The target is a LuxR family transcriptional regulator from Pseudomonadota.

Target sequence: MSEQTRVVIIDDHPFVREGLKQILTGQKDFMLVAEASSIADARLMISSRTPDVAVVDLALGPDDGSELVRWLRASHPDVRILVLSMQDEALYAENLLRLGVGGYVMKSVAGADFLAALRKVARGQRHVSASMSERLLSRLVRGRTPGKQEDPVSALTEREREVFHLIGAGTSTREISQRLNLSMKTVDAHRRHMREKLNLRSTSELIRYATRWVSEYASSMLVPP

Starting minibinder sequence: PLEQLIDIIEVIGKAIKKQRKKIEKSGNPSEKDLRILEILQKALSALVLAYFDYEDEMKKRNN

Predicted structure:
Amino acid sequence: MSEQTRVVIIDDHPFVREGLKQILTGQKDFMLVAEASSIADARLMISSRTPDVAVVDLALGPDDGSELVRWLRASHPDVRILVLSMQDEALYAENLLRLGVGGYVMKSVAGADFLAALRKVARGQRHVSASMSERLLSRLVRGRTPGKQEDPVSALTEREREVFHLIGAGTSTREISQRLNLSMKTVDAHRRHMREKLNLRSTSELIRYATRWVSEYASSMLVPP
Amino acid sequence: PLEQLIDIIEVIGKAIKKQRKKIEKSGNPSEKDLRILEILQKALSALVLAYFDYEDEMKKRNN
């Protein structure tokens, strides 16, 4: 007759898990077959009782949930994956989509939107939010321009890139000012222009973005293409 | 090819920006304007995801 989609939920936030369980309880096309709050527990449960779809929280334990995603893709490739994230981070979403996850949604998404995403993923379709689609488009466009496609940082001027790199290395505004022989006011102006060019909302976002970029750049240089 | 698909996706992206600005300037946007935005957003999502599926298909042909 109609098949129930077997779902596991992997999330270490009890409130989120209970909310998702309640959303699924009202839906006759889904069956919650297991839940786990850690990567280790998830591996055991999925190995003993393979689901149709795994709902995976990116924030699990000391590493992010992408470790579990990579394991699932390698060990259980028929399990479809819907990833939950606290923030829409286009770099993570793009990487996970290229790994073959079915969908990527924010934890704050309304229950009806979660169900719609889950149904699409269960049918073998892929899902991302409208805002994530726009950010992914921006990344795809930047990837078309040789010499500028290495990363979004290519939209920065040479001086802005120098400041950006130092921010990512953990360098204070005062040290940046001294190293580049710029006033602190000028360094702050460069930071503001970077936020505008990179579409970042705050200084904290800029610092996190630059730190991640420097880390990924270093990794890219150590890993053959 | 993938480059032509990106061009199409960009057209949809620009239409979304224009429609969003129209809605933001309105204090009481119509249901039609909201539906148009929703349709454009769904189209963008579908096309971006199709890009990744097509990219994967091309990689399989290189076996």

Every structure and outcome here was computed, so words like better and worse describe predictions rather than measured affinities.

The first step was Phe52Gln in the binder's second helix. Think of it as a predicted downgrade to binding. Phe52 had rested against the target's Glu94, Leu97, Arg98 and Leu136, while the glutamine variant could not be placed on the target with confidence. A polar amide is probably a poor substitute for an aromatic ring beside two leucines. The starting design remained the running best.

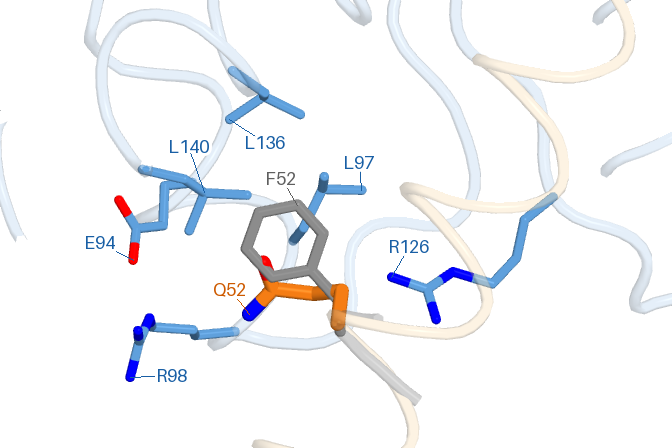
Phe52Gln near the target's Glu94, Leu97, Arg98 and Leu136, with the old side chain in gray, the new one in orange and target residues in blue. In every panel, a dashed line is a polar contact in that particular model; the description keeps to bonds found in a majority of the models.

As far as predicted binding went, Glu55Val was roughly neutral. Glu55, further along the second helix, had formed a salt bridge with the target's Arg98, which valine cannot do. That suggests the bridge contributed little, although the variant had no reliable bound structure to check. The swap was not kept.

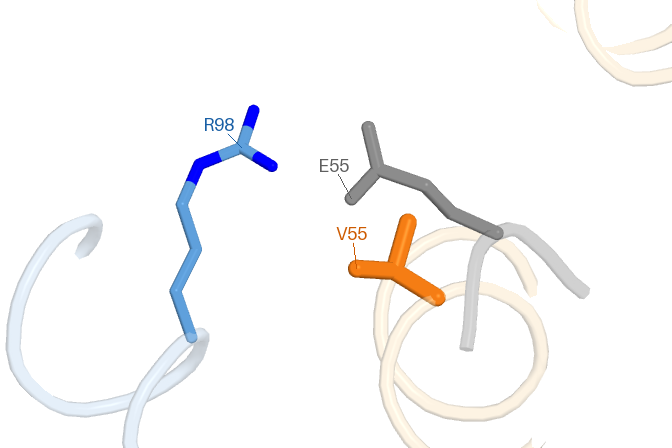
Glu55Val beside the target's Arg98.

The way I read the prediction, Leu44Tyr + Leu49Phe + Phe52Leu was a loss for binding. Leu44 had touched the target's Ser133 and Glu134, and Leu49 its Leu97, Arg126, His127 and Val128. Bulky rings may have crowded those spots, or leucine may have underfilled the space left by Phe52. With three swaps and an uncertain binding position, the cause stayed open.

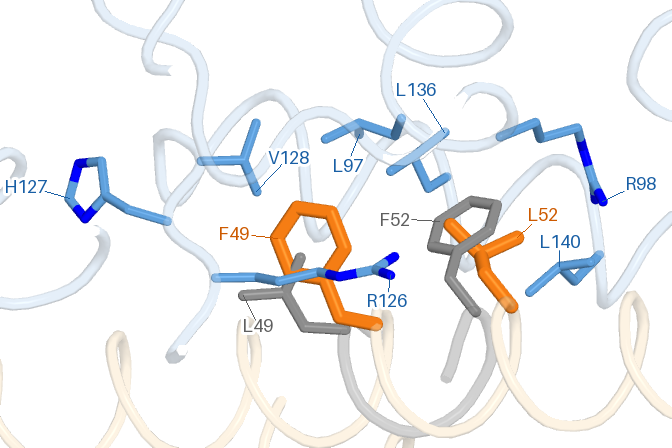
Leu49Phe + Phe52Leu among the target's Leu97, Arg98, Arg126, Val128 and Leu136.

The next step tried Ile9Glu + Leu49Phe; binding to the target dropped, per the model. Ile9, in the binder's first helix, had leaned on the target's Leu137, an unwelcoming neighbor for a charged glutamate. No dependable complex emerged. Phenylalanine at binder position 49 had now appeared in two losses, but never alone.

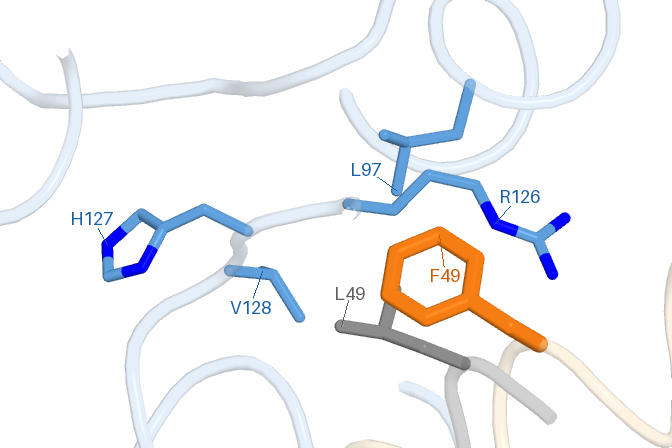
Leu49Phe with the target's Leu97, Arg126, His127 and Val128.

According to the prediction, Gln41Glu + Phe52Tyr made the binder better at holding the target. Tyr52 retained the old ring's contacts, added the target's Leu140 and hydrogen bonded to its Glu94. The binder's Ile6 also reached Leu140. Glu41 touched the target's Ala130, as glutamine had, but brought a like charge near its Glu134. Tyrosine, offering both a ring and a hydroxyl, looks the likelier contributor, though neither swap was tested alone. Both entered the running best.

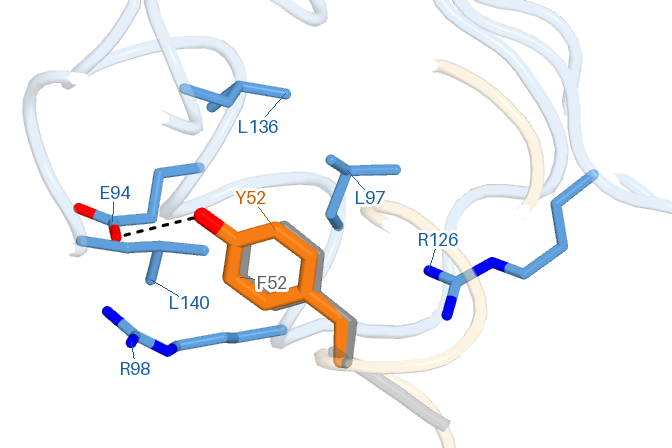
Phe52Tyr among the target's Glu94, Leu97, Arg98, Leu136 and Leu140.

Think of the following step, Glu10Leu + Tyr52Arg + Glu55Tyr, as a large downgrade to predicted binding. Glu10 had touched the target's Val141, Glu55 had paired with its Arg98, and Tyr52 had covered the neighboring leucines. The variant's placement was uncertain, but adding a positive charge near Arg98 while removing a negative one could well have caused repulsion.

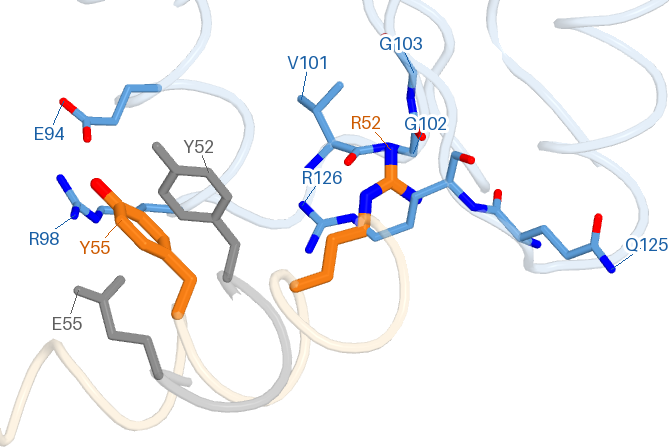
Tyr52Arg + Glu55Tyr, laid onto the earlier design's pose, near the target's Glu94, Arg98 and Arg126.

As far as modelled binding went, Ser45Pro was beneficial. Ser45, in the second helix, had hydrogen bonded to the target's Ser133. Proline gave up that bond and nestled against both Ala130 and Ser133 of the target. Proline usually strains a helix, so the fit of its compact ring presumably outweighed the cost here. The swap was carried forward.

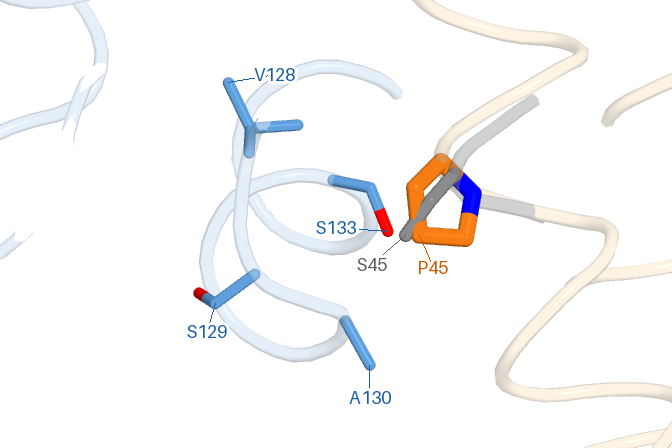
Ser45Pro beside the target's Val128, Ser129, Ala130 and Ser133.

The way I see it, Val48Leu was a heavy loss for predicted binding. Val48 had sat about a turn beyond Pro45, against the target's Ser133 and Leu136. Leucine is just one carbon larger, yet the variant found no convincing position on the target. The space may simply suit valine's short, branched shape.

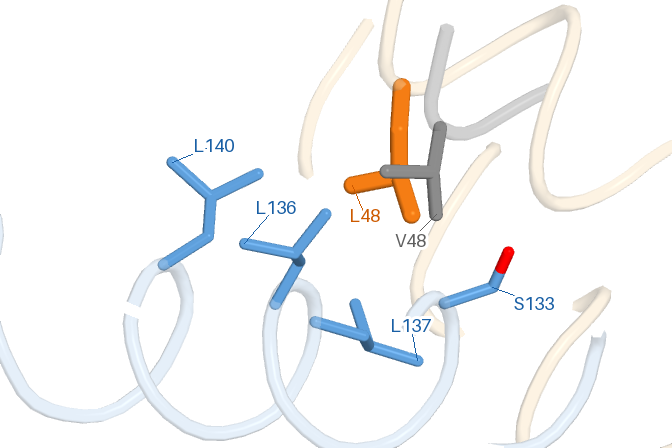
Val48Leu with the target's Ser133, Leu136, Leu137 and Leu140.

Next came Glu3Asp + Ile6Leu + Ile16Tyr, all in the first helix; binding rose, per the model. Ile16 had only grazed the target's Glu134, whereas Tyr16 lay against both that residue and Ala130. Leu6 kept the target's Leu140 and Arg144 but let go of its Val141. The shorter Asp3 lost Glu3's salt bridge to Arg144, while the binder's Glu10 gained one. The tyrosine's wider reach is a plausible explanation, but the gain belonged to the trio, which joined the running best together.

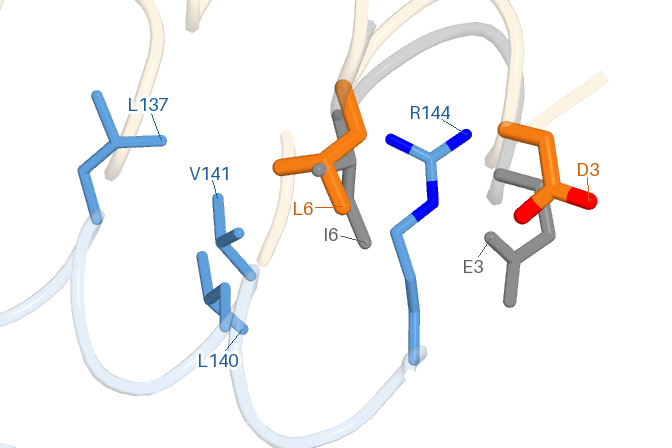
Glu3Asp + Ile6Leu near the target's Leu137, Leu140, Val141 and Arg144.

According to the prediction, repeating Val48Leu on this updated design made the binder far worse at holding the target. This time the complex could be inspected, and leucine touched the target's Ser133 and Leu136 just as valine had. The binder even added a contact from Lys17 to the target's Glu134 and a backbone hydrogen bond from Leu49 to its Arg126. These contacts don't explain the loss.

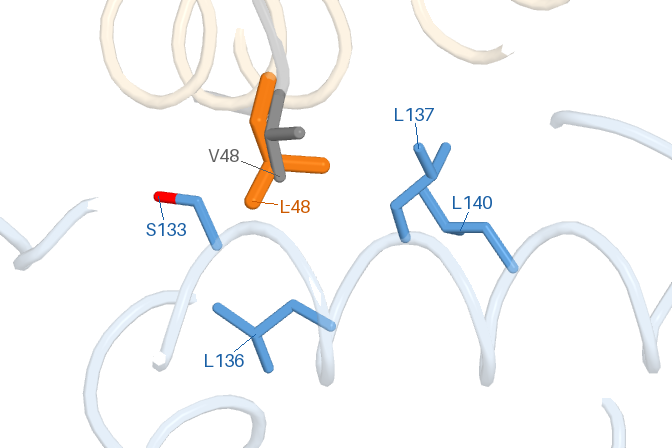
Val48Leu in the updated design, beside the target's Ser133, Leu136, Leu137 and Leu140.

Think of Asp3Leu as a computed downgrade to binding. Leucine made fuller contact with the target's Arg144 than aspartate had, but the binder's Asp7 and Glu10 both lost their salt bridges to that arginine. A little extra hydrophobic contact apparently did not repay the lost charge pairing.

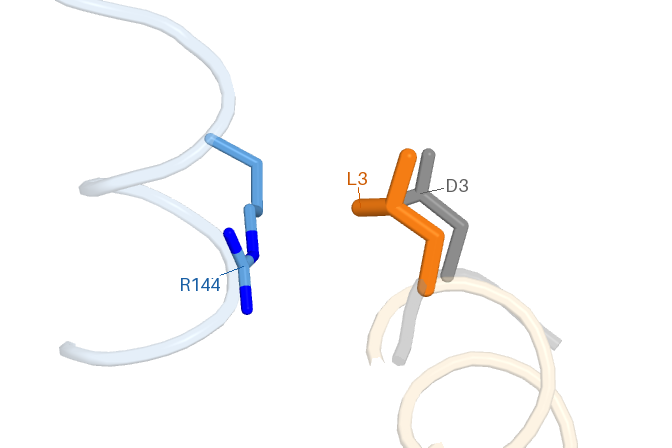
Asp3Leu next to the target's Arg144.

As far as predicted binding went, Val48Ala was severely detrimental. Alanine still touched the target's Ser133 but traded its Leu136 for Leu137. Elsewhere, the binder's Leu6 lost the target's Leu140, and its Glu10 and Arg20 lost salt bridges to the target's Arg144 and Glu134, respectively. With a larger and a smaller side chain both faring badly, position 48 seemed to need a close match in size and shape.

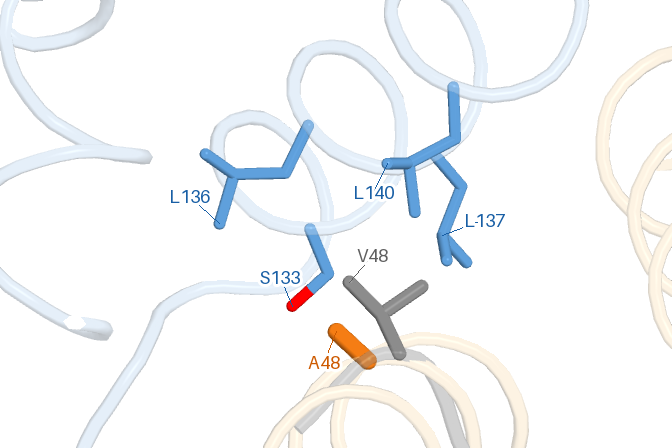
Val48Ala with the target's Ser133, Leu136, Leu137 and Leu140.

The way I read the model, Val11Pro was a gain for binding. Neither residue at this first-helix position made a lasting contact with the target, so direct contacts don't account for it. Further along, the binder's Tyr16 picked up the target's Ser131, and its Lys17 took over from Arg20 as the salt bridge partner of the target's Glu134. Proline may have bent the helix enough to reposition them. It became part of the running best.

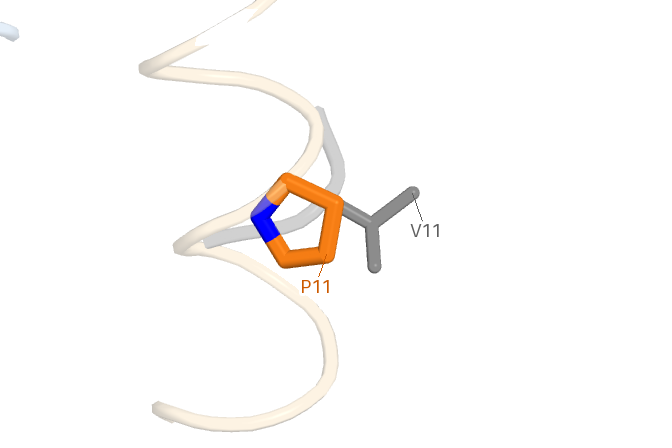
Val11Pro, with no target residue near enough to be drawn.

Another step tried Leu49Ile + Tyr52Arg; binding fell sharply, per the model. Ile49 held on to the target's Arg126 and Val128 but lost its Leu97 and His127. Arg52 gave up the tyrosine's packing and its hydrogen bond to the target's Glu94, and put a positive charge near its Arg98. Either swap could have hurt, and the charge clash fitted the earlier suspicion about arginine here.

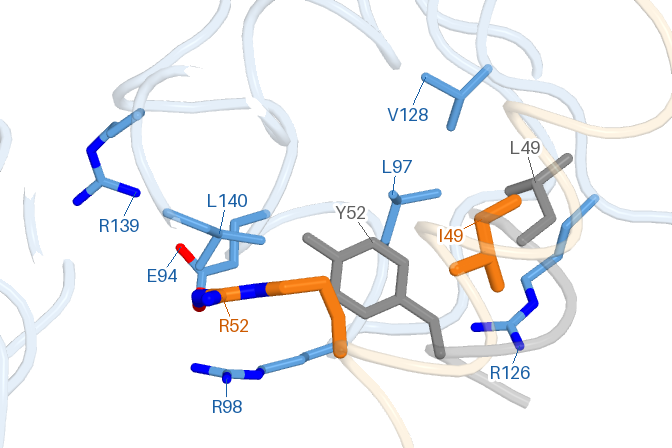
Leu49Ile + Tyr52Arg among the target's Glu94, Leu97, Arg98, Arg126 and Val128.

According to the prediction, Pro45Leu + Tyr52Met left the binder much worse at holding the target. In the running best, Pro45 was tucked against the target's Val128, Ala130 and Ser133, where leucine may be too big. Methionine is hydrophobic but lacks tyrosine's flat ring and its hydroxyl for the target's Glu94. The variant gave no trustworthy complex to help separate the effects.

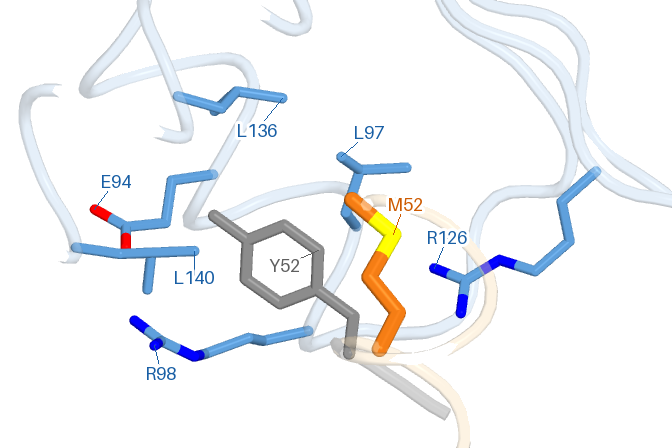
Tyr52Met, overlaid on the earlier design's pose, with the target's Glu94, Leu97, Arg98, Leu136 and Leu140.

Think of Lys17Ile + Pro45Val as a major downgrade to expected binding. Isoleucine could not replace Lys17's salt bridge to the target's Glu134. Valine is close to proline in size, but may not reproduce its backbone shape or its fit by the target's Ala130 and Ser133. Both explanations are guesses, since the bound arrangement was unresolved.

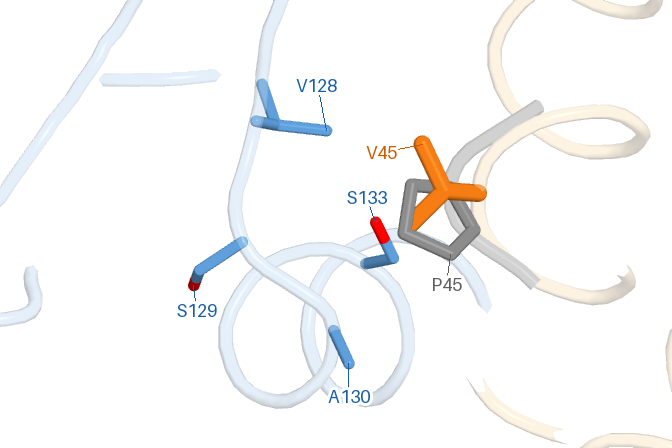
Pro45Val, overlaid on the earlier design's pose, beside the target's Val128, Ser129, Ala130 and Ser133.

As far as computed binding went, Glu10Asp + Leu44Met + Glu55Asp was detrimental. Each new residue kept its predecessor's target partners: Val141 for Asp10, Ser133 and Glu134 for Met44, and Arg98 for Asp55. The binder's Asp56 even added a salt bridge to Arg98. However, Leu49 lost the target's His127, and Tyr52 lost its hydrogen bond to the target's Glu94. These conservative swaps may together have nudged their neighbors out of position, and they were not kept.

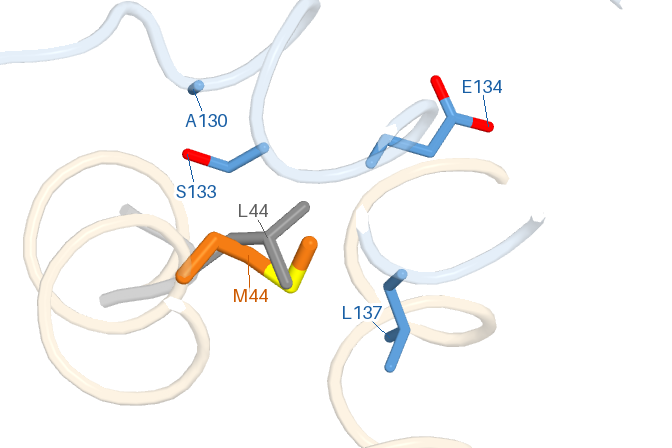
Leu44Met near the target's Ala130, Ser133, Glu134 and Leu137.

The best design overall was the one reached with Val11Pro. It carried Glu3Asp + Ile6Leu + Val11Pro + Ile16Tyr + Gln41Glu + Ser45Pro + Phe52Tyr, had a confidently modelled interface, and was predicted to bind far better than the start.

Final sequence: PLDQLLDIIEPIGKAYKKQRKKIEKSGNPSEKDLRILEILEKALPALVLAYYDYEDEMKKRNN

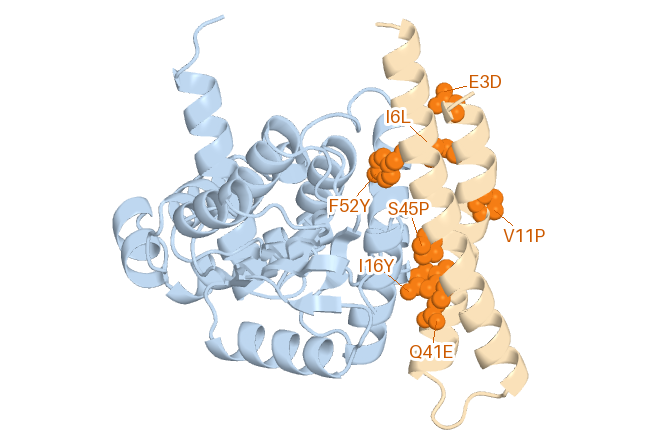
The whole final complex, with the target in pale blue, the binder in pale orange and the side chains that differ from the start as orange spheres.

For this target, the predictions favor a closely fitted second helix. At binder position 52 they favor an aromatic ring, with tyrosine covering the target's Leu97, Leu136 and Leu140 while hydrogen bonding to its Glu94. They favor valine at 48 and a compact proline at 45, both against the target's Ser133. Leucines at binder positions 44 and 49 flanked this pair, though they were only ever changed alongside other residues.

On the first helix, the favored design placed hydrophobic Leu6 and Ile9 against the target's Leu140 and Leu137, and Tyr16 across its Ala130, Ser131 and Glu134, with Pro11 apparently helping indirectly. Opposite charges completed the final interface: the binder's Asp3 and Asp7 paired with the target's Arg144, Lys17 with its Glu134, Asp53 with its Arg126, and the seemingly dispensable Glu55 with its Arg98.

The predictions argue most clearly against leucine or alanine at binder position 48, glutamine at 52 and leucine at 3. Combined swaps also cast doubt on other nonaromatic residues at 52, especially arginine, and on replacing Pro45 or putting a charge at position 9. Even conservative swaps deserve caution on this surface, where shape appeared to matter as much as chemistry.